Recognition of a bacterial nucleotidyl transferase domain by a minibinder

A site that mixes exposed hydrocarbon with charges of both signs poses a problem of solvation. A binder has to cover the nonpolar surface while compensating each polar group for the water it loses. The target here, a bacterial polymerase nucleotidyl transferase domain-containing protein, presents such a mixture: helical leucines, a group of carboxylates and several arginines. All structures and effects on binding described here come from computational prediction, with no laboratory measurement.

Target sequence: MLDQIISQEELGRFCRHWAIVEMAVFGSVLRDDFGPESDIDVLVTFSTEAEWGLLDHVQMESELAELLGRPVDLLTRRAVERSQNPLRRSEILTTAHTVFAQ

Starting binder sequence: MSLYEKLKELYEVEETKDGPYTLTNVLISKNYKLQFAEVEDGIFTLWLARIKNGKALPAYSVDFEGSMDDAVEQLQKYIEDNRDDLKEIQKLNQ

Backbone model:
Amino acid sequence: MLDQIISQEELGRFCRHWAIVEMAVFGSVLRDDFGPESDIDVLVTFSTEAEWGLLDHVQMESELAELLGRPVDLLTRRAVERSQNPLRRSEILTTAHTVFAQ
Amino acid sequence: MSLYEKLKELYEVEETKDGPYTLTNVLISKNYKLQFAEVEDGIFTLWLARIKNGKALPAYSVDFEGSMDDAVEQLQKYIEDNRDDLKEIQKLNQ
């Protein structure tokens, strides 16, 4: 699915630039109702040395949206794991499909 | 005094429920807000939450450790240290 939008080479360069050790997608991109206007929900795990701030997160989300040609909802694994909604947390973490791993 | 009551003295805040937990929302914009809560004894999480279809998605987070008073002081310092970045996020999403 994502291979039709971006090459693994391009995705790898993005992930290495942002110290992403794993990227996964979840939500509508994995379903049959995914279309040209659909947002892509992305879950990222960073290397332990990465220290990204608030503006870095927004910039990263914007750059990925440009690369994928559509809106992106970028979520960090840490933020999801800290979520107090156990159903939402579990749904994201168990359904996410890995698209890049170092 | 509750986390909400302490933060209400410092910021414009809203209180919402998320499952069994109560979140204090600050710096609310159209597409983002900050949410703050004690997630474990002595650990408080500040989320940058993306607002999508009326729901808050936990996009980015930092943790603070200590007592409730320690966590409020850390939040105040975080907001002040990141004031310009937070203003930019609010402008970009208005």

The 94-residue binder meets the site mainly through its strands and its second helix. Each design is made from the best design so far, initially the starting sequence, and compared with it. Edited positions always belong to the binder.

Design 1. Once Y21->L/P58->F is introduced, the predicted interaction weakens greatly. Leucine on strand 1 keeps the tyrosine's contact with target Q84. On strand 4, proline rests against target A79 and V80, whereas phenylalanine meets A79 and S83. The larger ring may displace the sheet, since the binder also loses polar links to target E61 and D41.

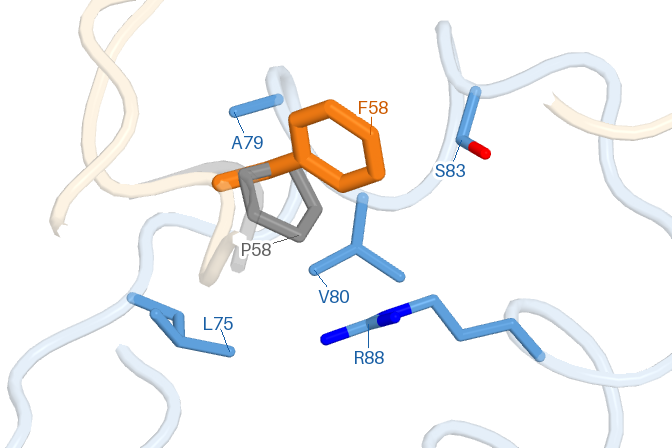
P58->F, with the old side chain in gray, the new one in orange, and target L75, A79, V80, S83 and R88 in blue. Throughout, dashed lines are the polar contacts of just the one model drawn; some don't hold up in repeat predictions, and the text doesn't count them.

Design 2. P58->S/D63->G is flagged by the prediction as probably far looser than the starting design. Serine only grazes the surface that proline covers, and glycine gives up the salt bridges from binder D63 to target R78 and R82. Either the lost packing or the lost charge pairing could be responsible.

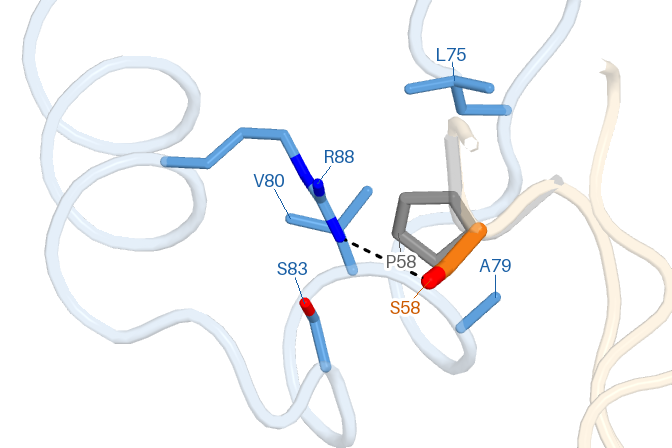
P58->S beside target L75, A79, V80 and S83.

Design 3. With W47->Y/A59->V/L86->F present, the binder's hold is expected to loosen sharply. Tryptophan on strand 3 spans target A79, R82 and S83 and hydrogen-bonds to the A79 backbone, while the smaller tyrosine engages only R82. Position 59 trades target H57 for L75, and position 86 stays on target L54. Reduced aromatic coverage is a plausible cause, though it is not isolated.

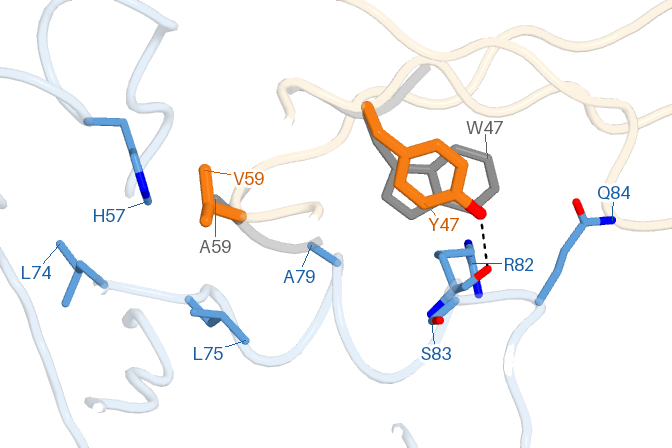
A59->V and W47->Y with target H57, L75, A79, R82 and S83.

Design 4. The R50->K/K55->E variant is predicted to bind more tightly than the starting design. Lysine on strand 3 keeps arginine's salt bridges to target E61 and D73, and adds packing against E61 and a hydrogen bond to the target's V72 backbone. On strand 4, K55 has no steady partner, but glutamate pairs with target R88. Both edits plausibly improve polar complementarity, and both are carried forward.

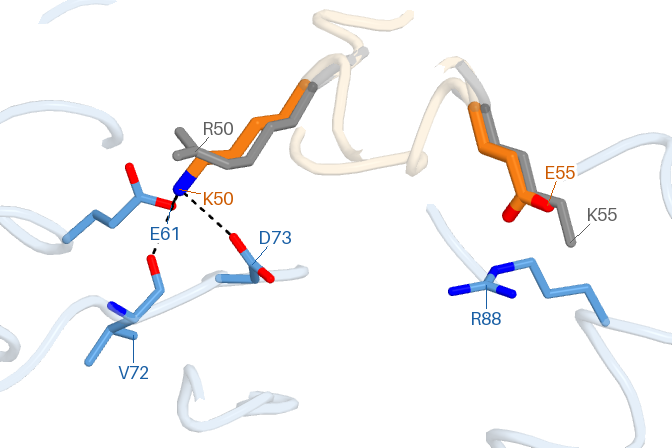
R50->K and K55->E with target E61, V72, D73 and R88.

Design 5. The modelled interface after E40->Q/K50->D/K52->I is much less stable. Aspartate puts a negative charge beside target E61 and D73, where lysine offers a positive one. Isoleucine still touches target D73 but cannot form salt bridges with it, D39 or D41, and glutamine loses the ion pair with target R82. Repulsion and unpaired charges probably act together.

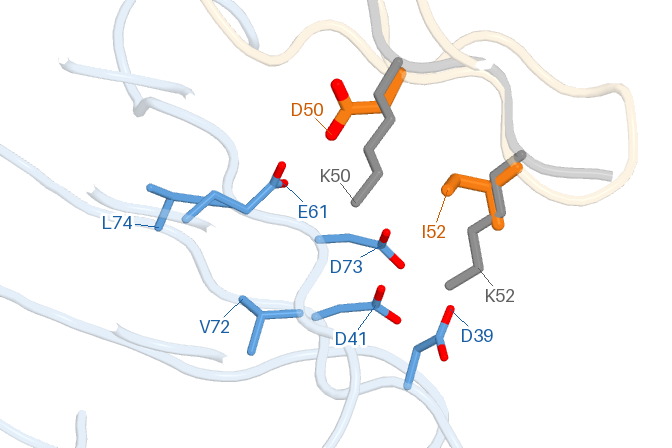
K50->D and K52->I near target D39, D41, E61 and D73.

Design 6. Once K8->S/A56->K is introduced, the computed interaction weakens. Position 8, on helix 1, has no steady target contact with either side chain. Position 56 gains a hydrogen bond to target R88, but through the backbone, while binder Y32 leaves target V58. These contacts do not clearly explain the decline.

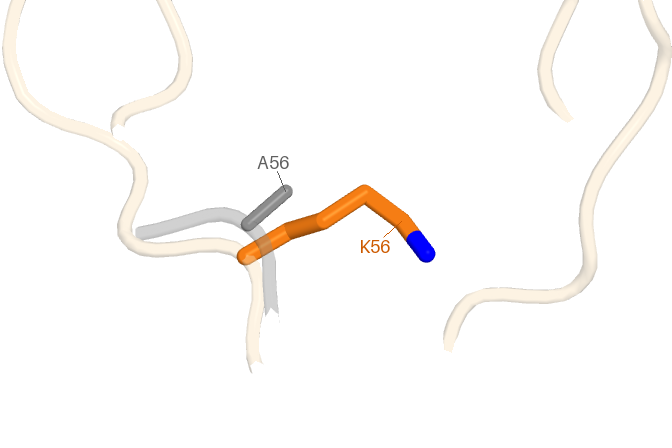
A56->K, with no target residue near enough to be drawn.

Design 7. Q35->L/Y60->F/L86->I is predicted to be probably tighter than the best design so far. Phenylalanine on strand 4 loses tyrosine's hydrogen bond to the target's W52 backbone but still lies against W52, G53, L54 and H57. Position 86 stays on target L54, and position 35 makes no steady contact before or after. A less polar ring may be cheaper to bury, or the binder's own packing may benefit, but the contacts cannot assign credit. All three edits are carried forward.

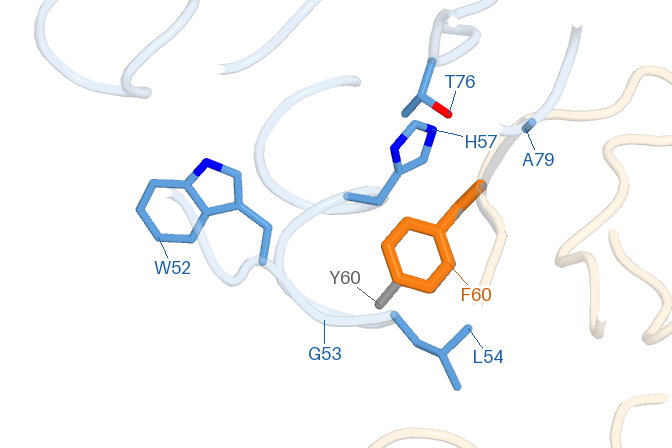
Y60->F against target W52, G53, L54 and H57.

Design 8. The interface after Y78->I/E88->D is computed to be far less stable. On helix 2, tyrosine covers target L54 and glutamate leans on target L55. Isoleucine scarcely reaches its leucine, and aspartate has no steady partner, suggesting that these side chains are too short to span the gap.

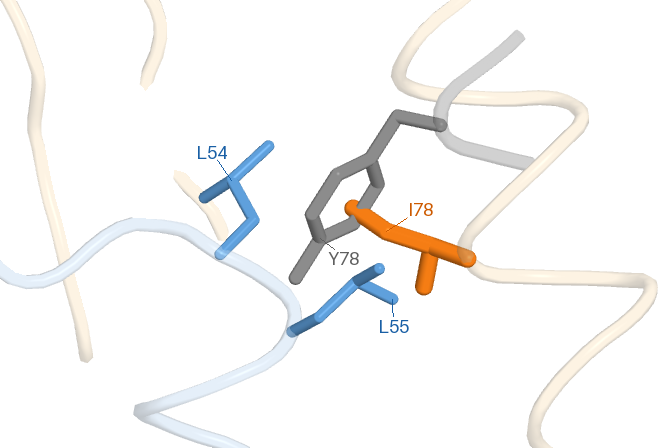
Y78->I near target L54 and L55, with the old binder laid onto the new pose.

Design 9. With L48->Y/K52->Y/L92->W present, the predicted hold loosens greatly. The new rings at 48 and 92 both gain packing against target V58. At 52, however, a hydrogen bond to target D73 replaces salt bridges to D39 and D73, and binder K50 loses its bond to the target's V72 backbone. The added nonpolar contact apparently fails to repay the disturbance at the acidic patch.

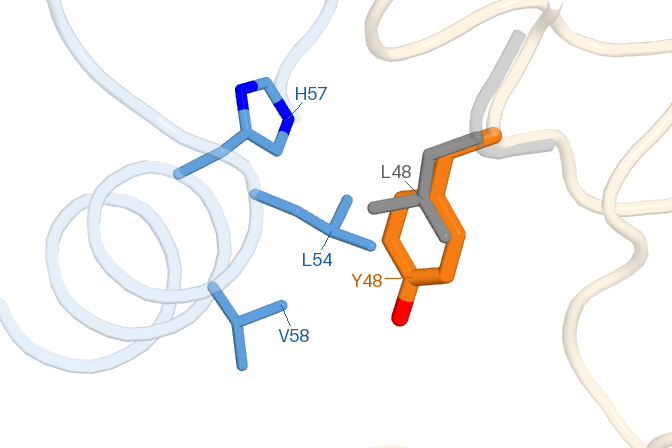
L48->Y beside target L54, H57 and V58.

Design 10. The W47->Q/A59->M/D63->Y variant is expected to bind much less tightly than the best design so far. Glutamine preserves the hydrogen bond to the target's A79 backbone but loses tryptophan's broad packing. Methionine retains alanine's contacts, and tyrosine replaces the salt bridge to target R82 with a hydrogen bond. As in design 3, the missing indole may matter, here along with the missing charge.

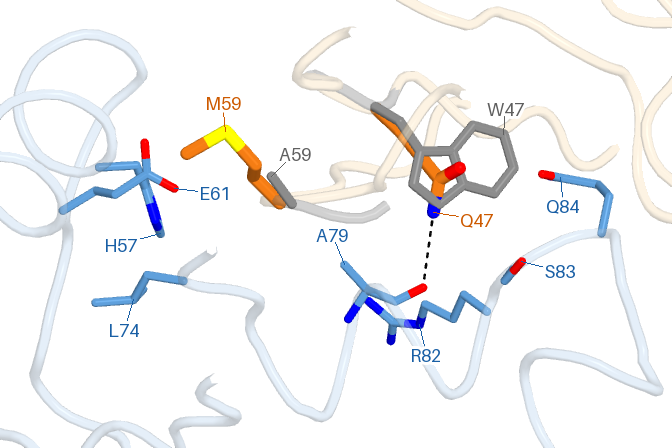
A59->M and W47->Q with target H57, A79, R82 and S83.

Design 11. The modelled interface after Y32->R/V39->L/L57->M is about as stable as before. Arginine still touches target V58 and turns a hydrogen bond with target E61 into a salt bridge. Leucine keeps valine's contacts with target R82 and Q84, while position 57 shifts from target D73 and R88 to L75. Binder E40 loses its salt bridge, so gains and losses may cancel. The edits are not kept.

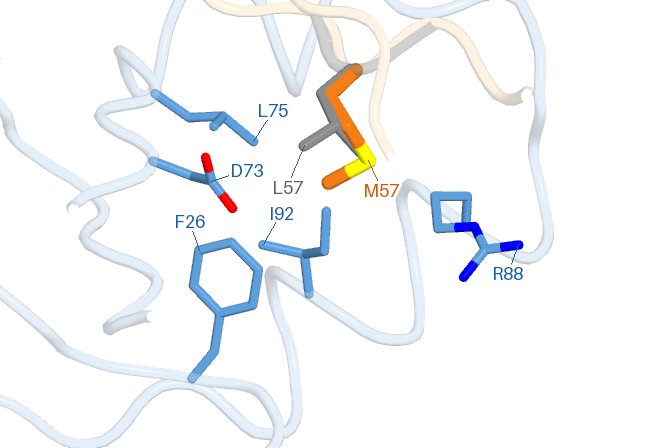
L57->M among target F26, D73, L75, R88 and I92.

Design 12. Once F60->Y/Y78->D is introduced, the predicted interaction weakens sharply. The restored tyrosine at 60 no longer contacts target W52, and aspartate at 78 abandons target L54. Because earlier best designs accommodate Y60, the likelier cause is the short carboxylate at 78, a poor partner for leucine.

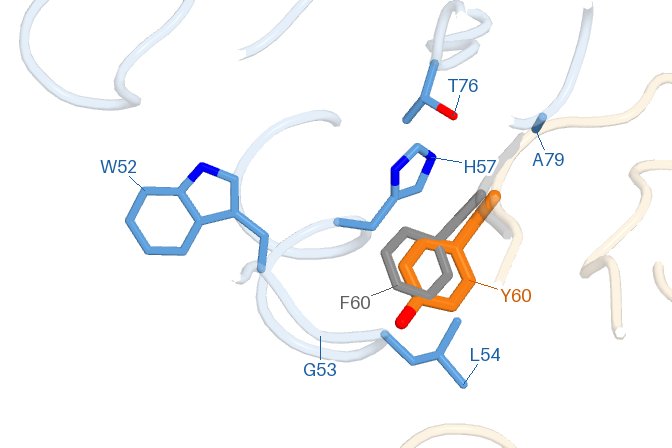
F60->Y against target W52, G53, L54 and H57.

Design 13. E55->Q/Y78->F is flagged by the prediction as probably far looser than the best design so far. Neutral glutamine loses both the salt bridge and the packing with target R88, whereas phenylalanine stays on target L54. This points toward the charge at 55, although a role for the hydroxyl of binder Y78 cannot be excluded.

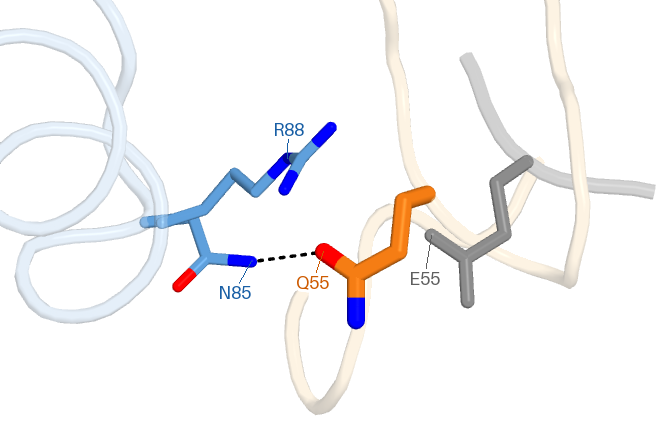
E55->Q near target N85 and R88.

Design 14. With V39->S/I43->E/K50->Y present, the hold is expected to loosen greatly. Serine exchanges packing against target R82 and Q84 for a hydrogen bond to R82. Position 43, previously marginal, forms a salt bridge with that arginine as binder E40 loses its own. Tyrosine at 50 hydrogen-bonds to target E61 and the L74 backbone but offers no countercharge, which may outweigh its new contacts.

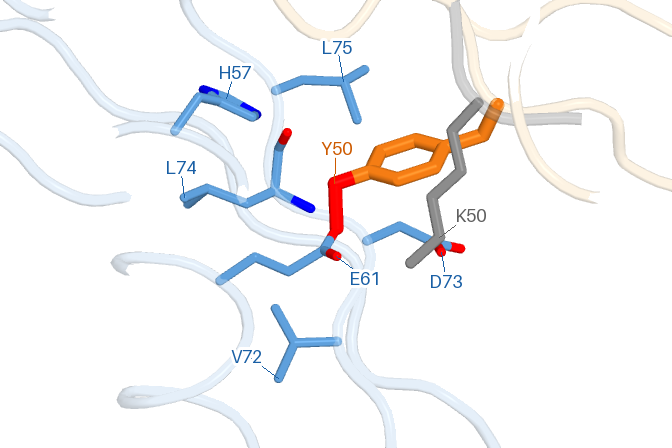
K50->Y with target E61, D73, L74 and L75.

Design 15. The E38->D/V39->A/F60->G variant is computed to bind far less tightly than the best design so far. The shortened residues on strand 2 lose their contacts in the region of target R82 and Q84. Glycine removes the ring that covers target W52, G53, L54 and H57. Separate parts of the interface are stripped at once, so their shares in the loss are unknown.

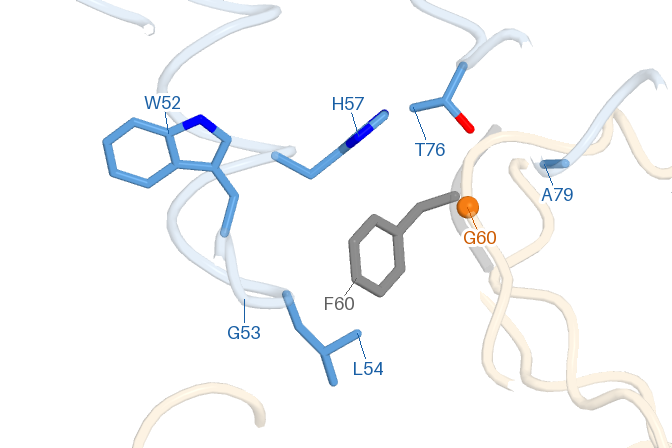
F60->G with target W52, G53, L54, H57, T76 and A79.

Design 16. The predicted interface after L48->K/D63->N is less stable. Lysine keeps leucine's contact with target L54 and adds hydrogen bonds to that residue's backbone and to target H57. Asparagine hardly engages target R82, which also loses its pairing with binder E40. The lost salt bridges, or the cost of desolvating lysine, may exceed the value of the new bonds.

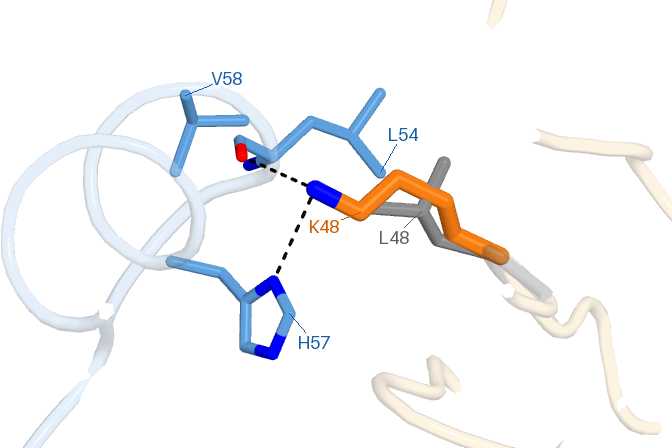
L48->K beside target L54, H57 and V58.

Design 17. Once A59->Q/I89->E is introduced, the modelled interaction weakens greatly. Position 59 keeps its main-chain hydrogen bond with target T76 but moves from target H57 to L75. On helix 2, isoleucine nestles among target L54, L55 and V58, whereas glutamate only brushes V58. A charge probably suits this hydrophobic patch poorly.

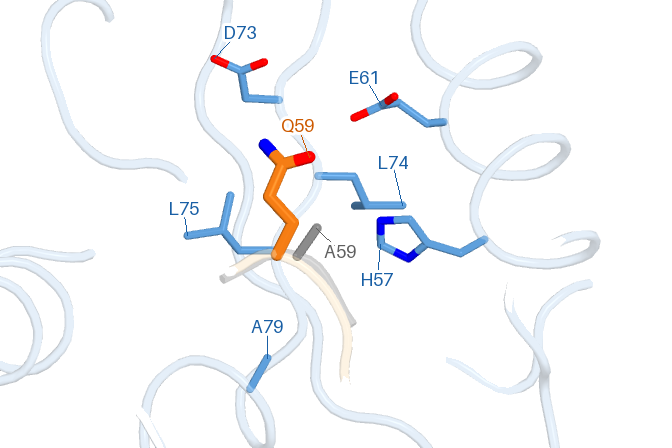
A59->Q near target H57, E61, L74 and L75.

Design 18. E40->L/L48->V is predicted to be about indistinguishable from the best design so far. Valine preserves the contact with target L54, while leucine at 40 gives up the salt bridge to target R82. That ion pair seems dispensable here, perhaps because binder D63 serves the same arginine. The edits are not kept.

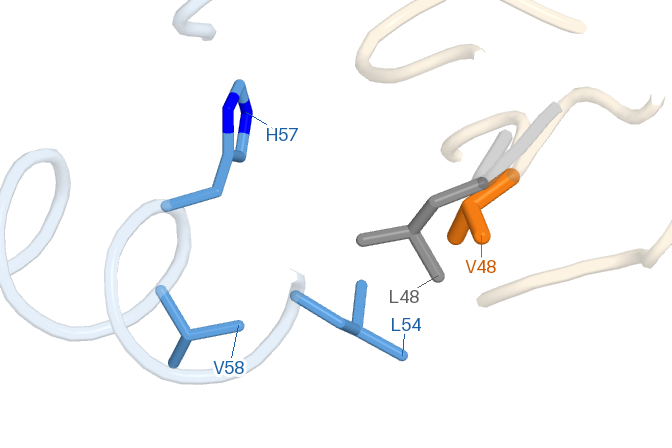
L48->V beside target L54, H57 and V58.

The best design overall is design 7, which carries Q35->L/R50->K/K55->E/Y60->F/L86->I. Its interface is modelled with confidence, and its predicted binding is far better than that of the starting design.

Final binder sequence: MSLYEKLKELYEVEETKDGPYTLTNVLISKNYKLLFAEVEDGIFTLWLAKIKNGEALPAFSVDFEGSMDDAVEQLQKYIEDNRDDIKEIQKLNQ

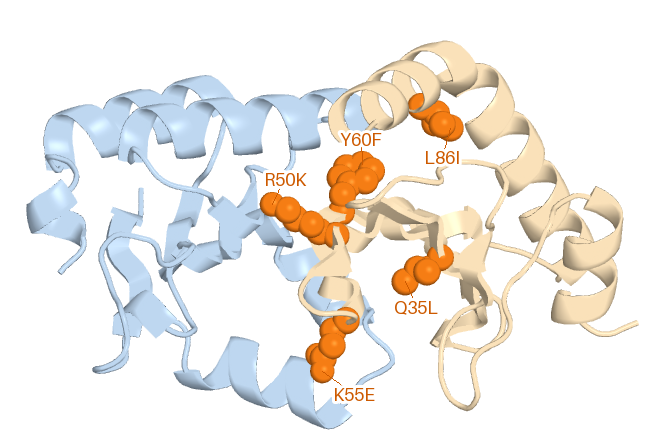
The whole final complex, with the target in pale blue, the binder in pale orange and the side chains that differ from the start as orange spheres.

The predictions favor a binder that answers each charged patch with the opposite charge. Lysines at binder positions 50 and 52 meet target D39, E61 and D73, while carboxylates at 55 and 63 meet target R88 and R82. Designs that neutralize or reverse these charges all fare worse, even when they gain hydrogen bonds.

They also favor broad nonpolar cover. Binder F60, Y78, I86 and I89, with an aliphatic residue at 48, surround target L54. Binder W47 and P58 cover the stretch from target A79 to S83, and binder A59 pairs its main chain with target T76. Binder positions 32, 39, 40 and 57 appear to allow some variation.

Since every design combines edits, these assignments remain inferences. On that evidence, the predictions favor keeping the large rings at 47 and 60, tyrosine at 78, proline at 58 and alanine at 59, and avoiding carboxylates at 78 and 89 or opposite the target's acidic patch.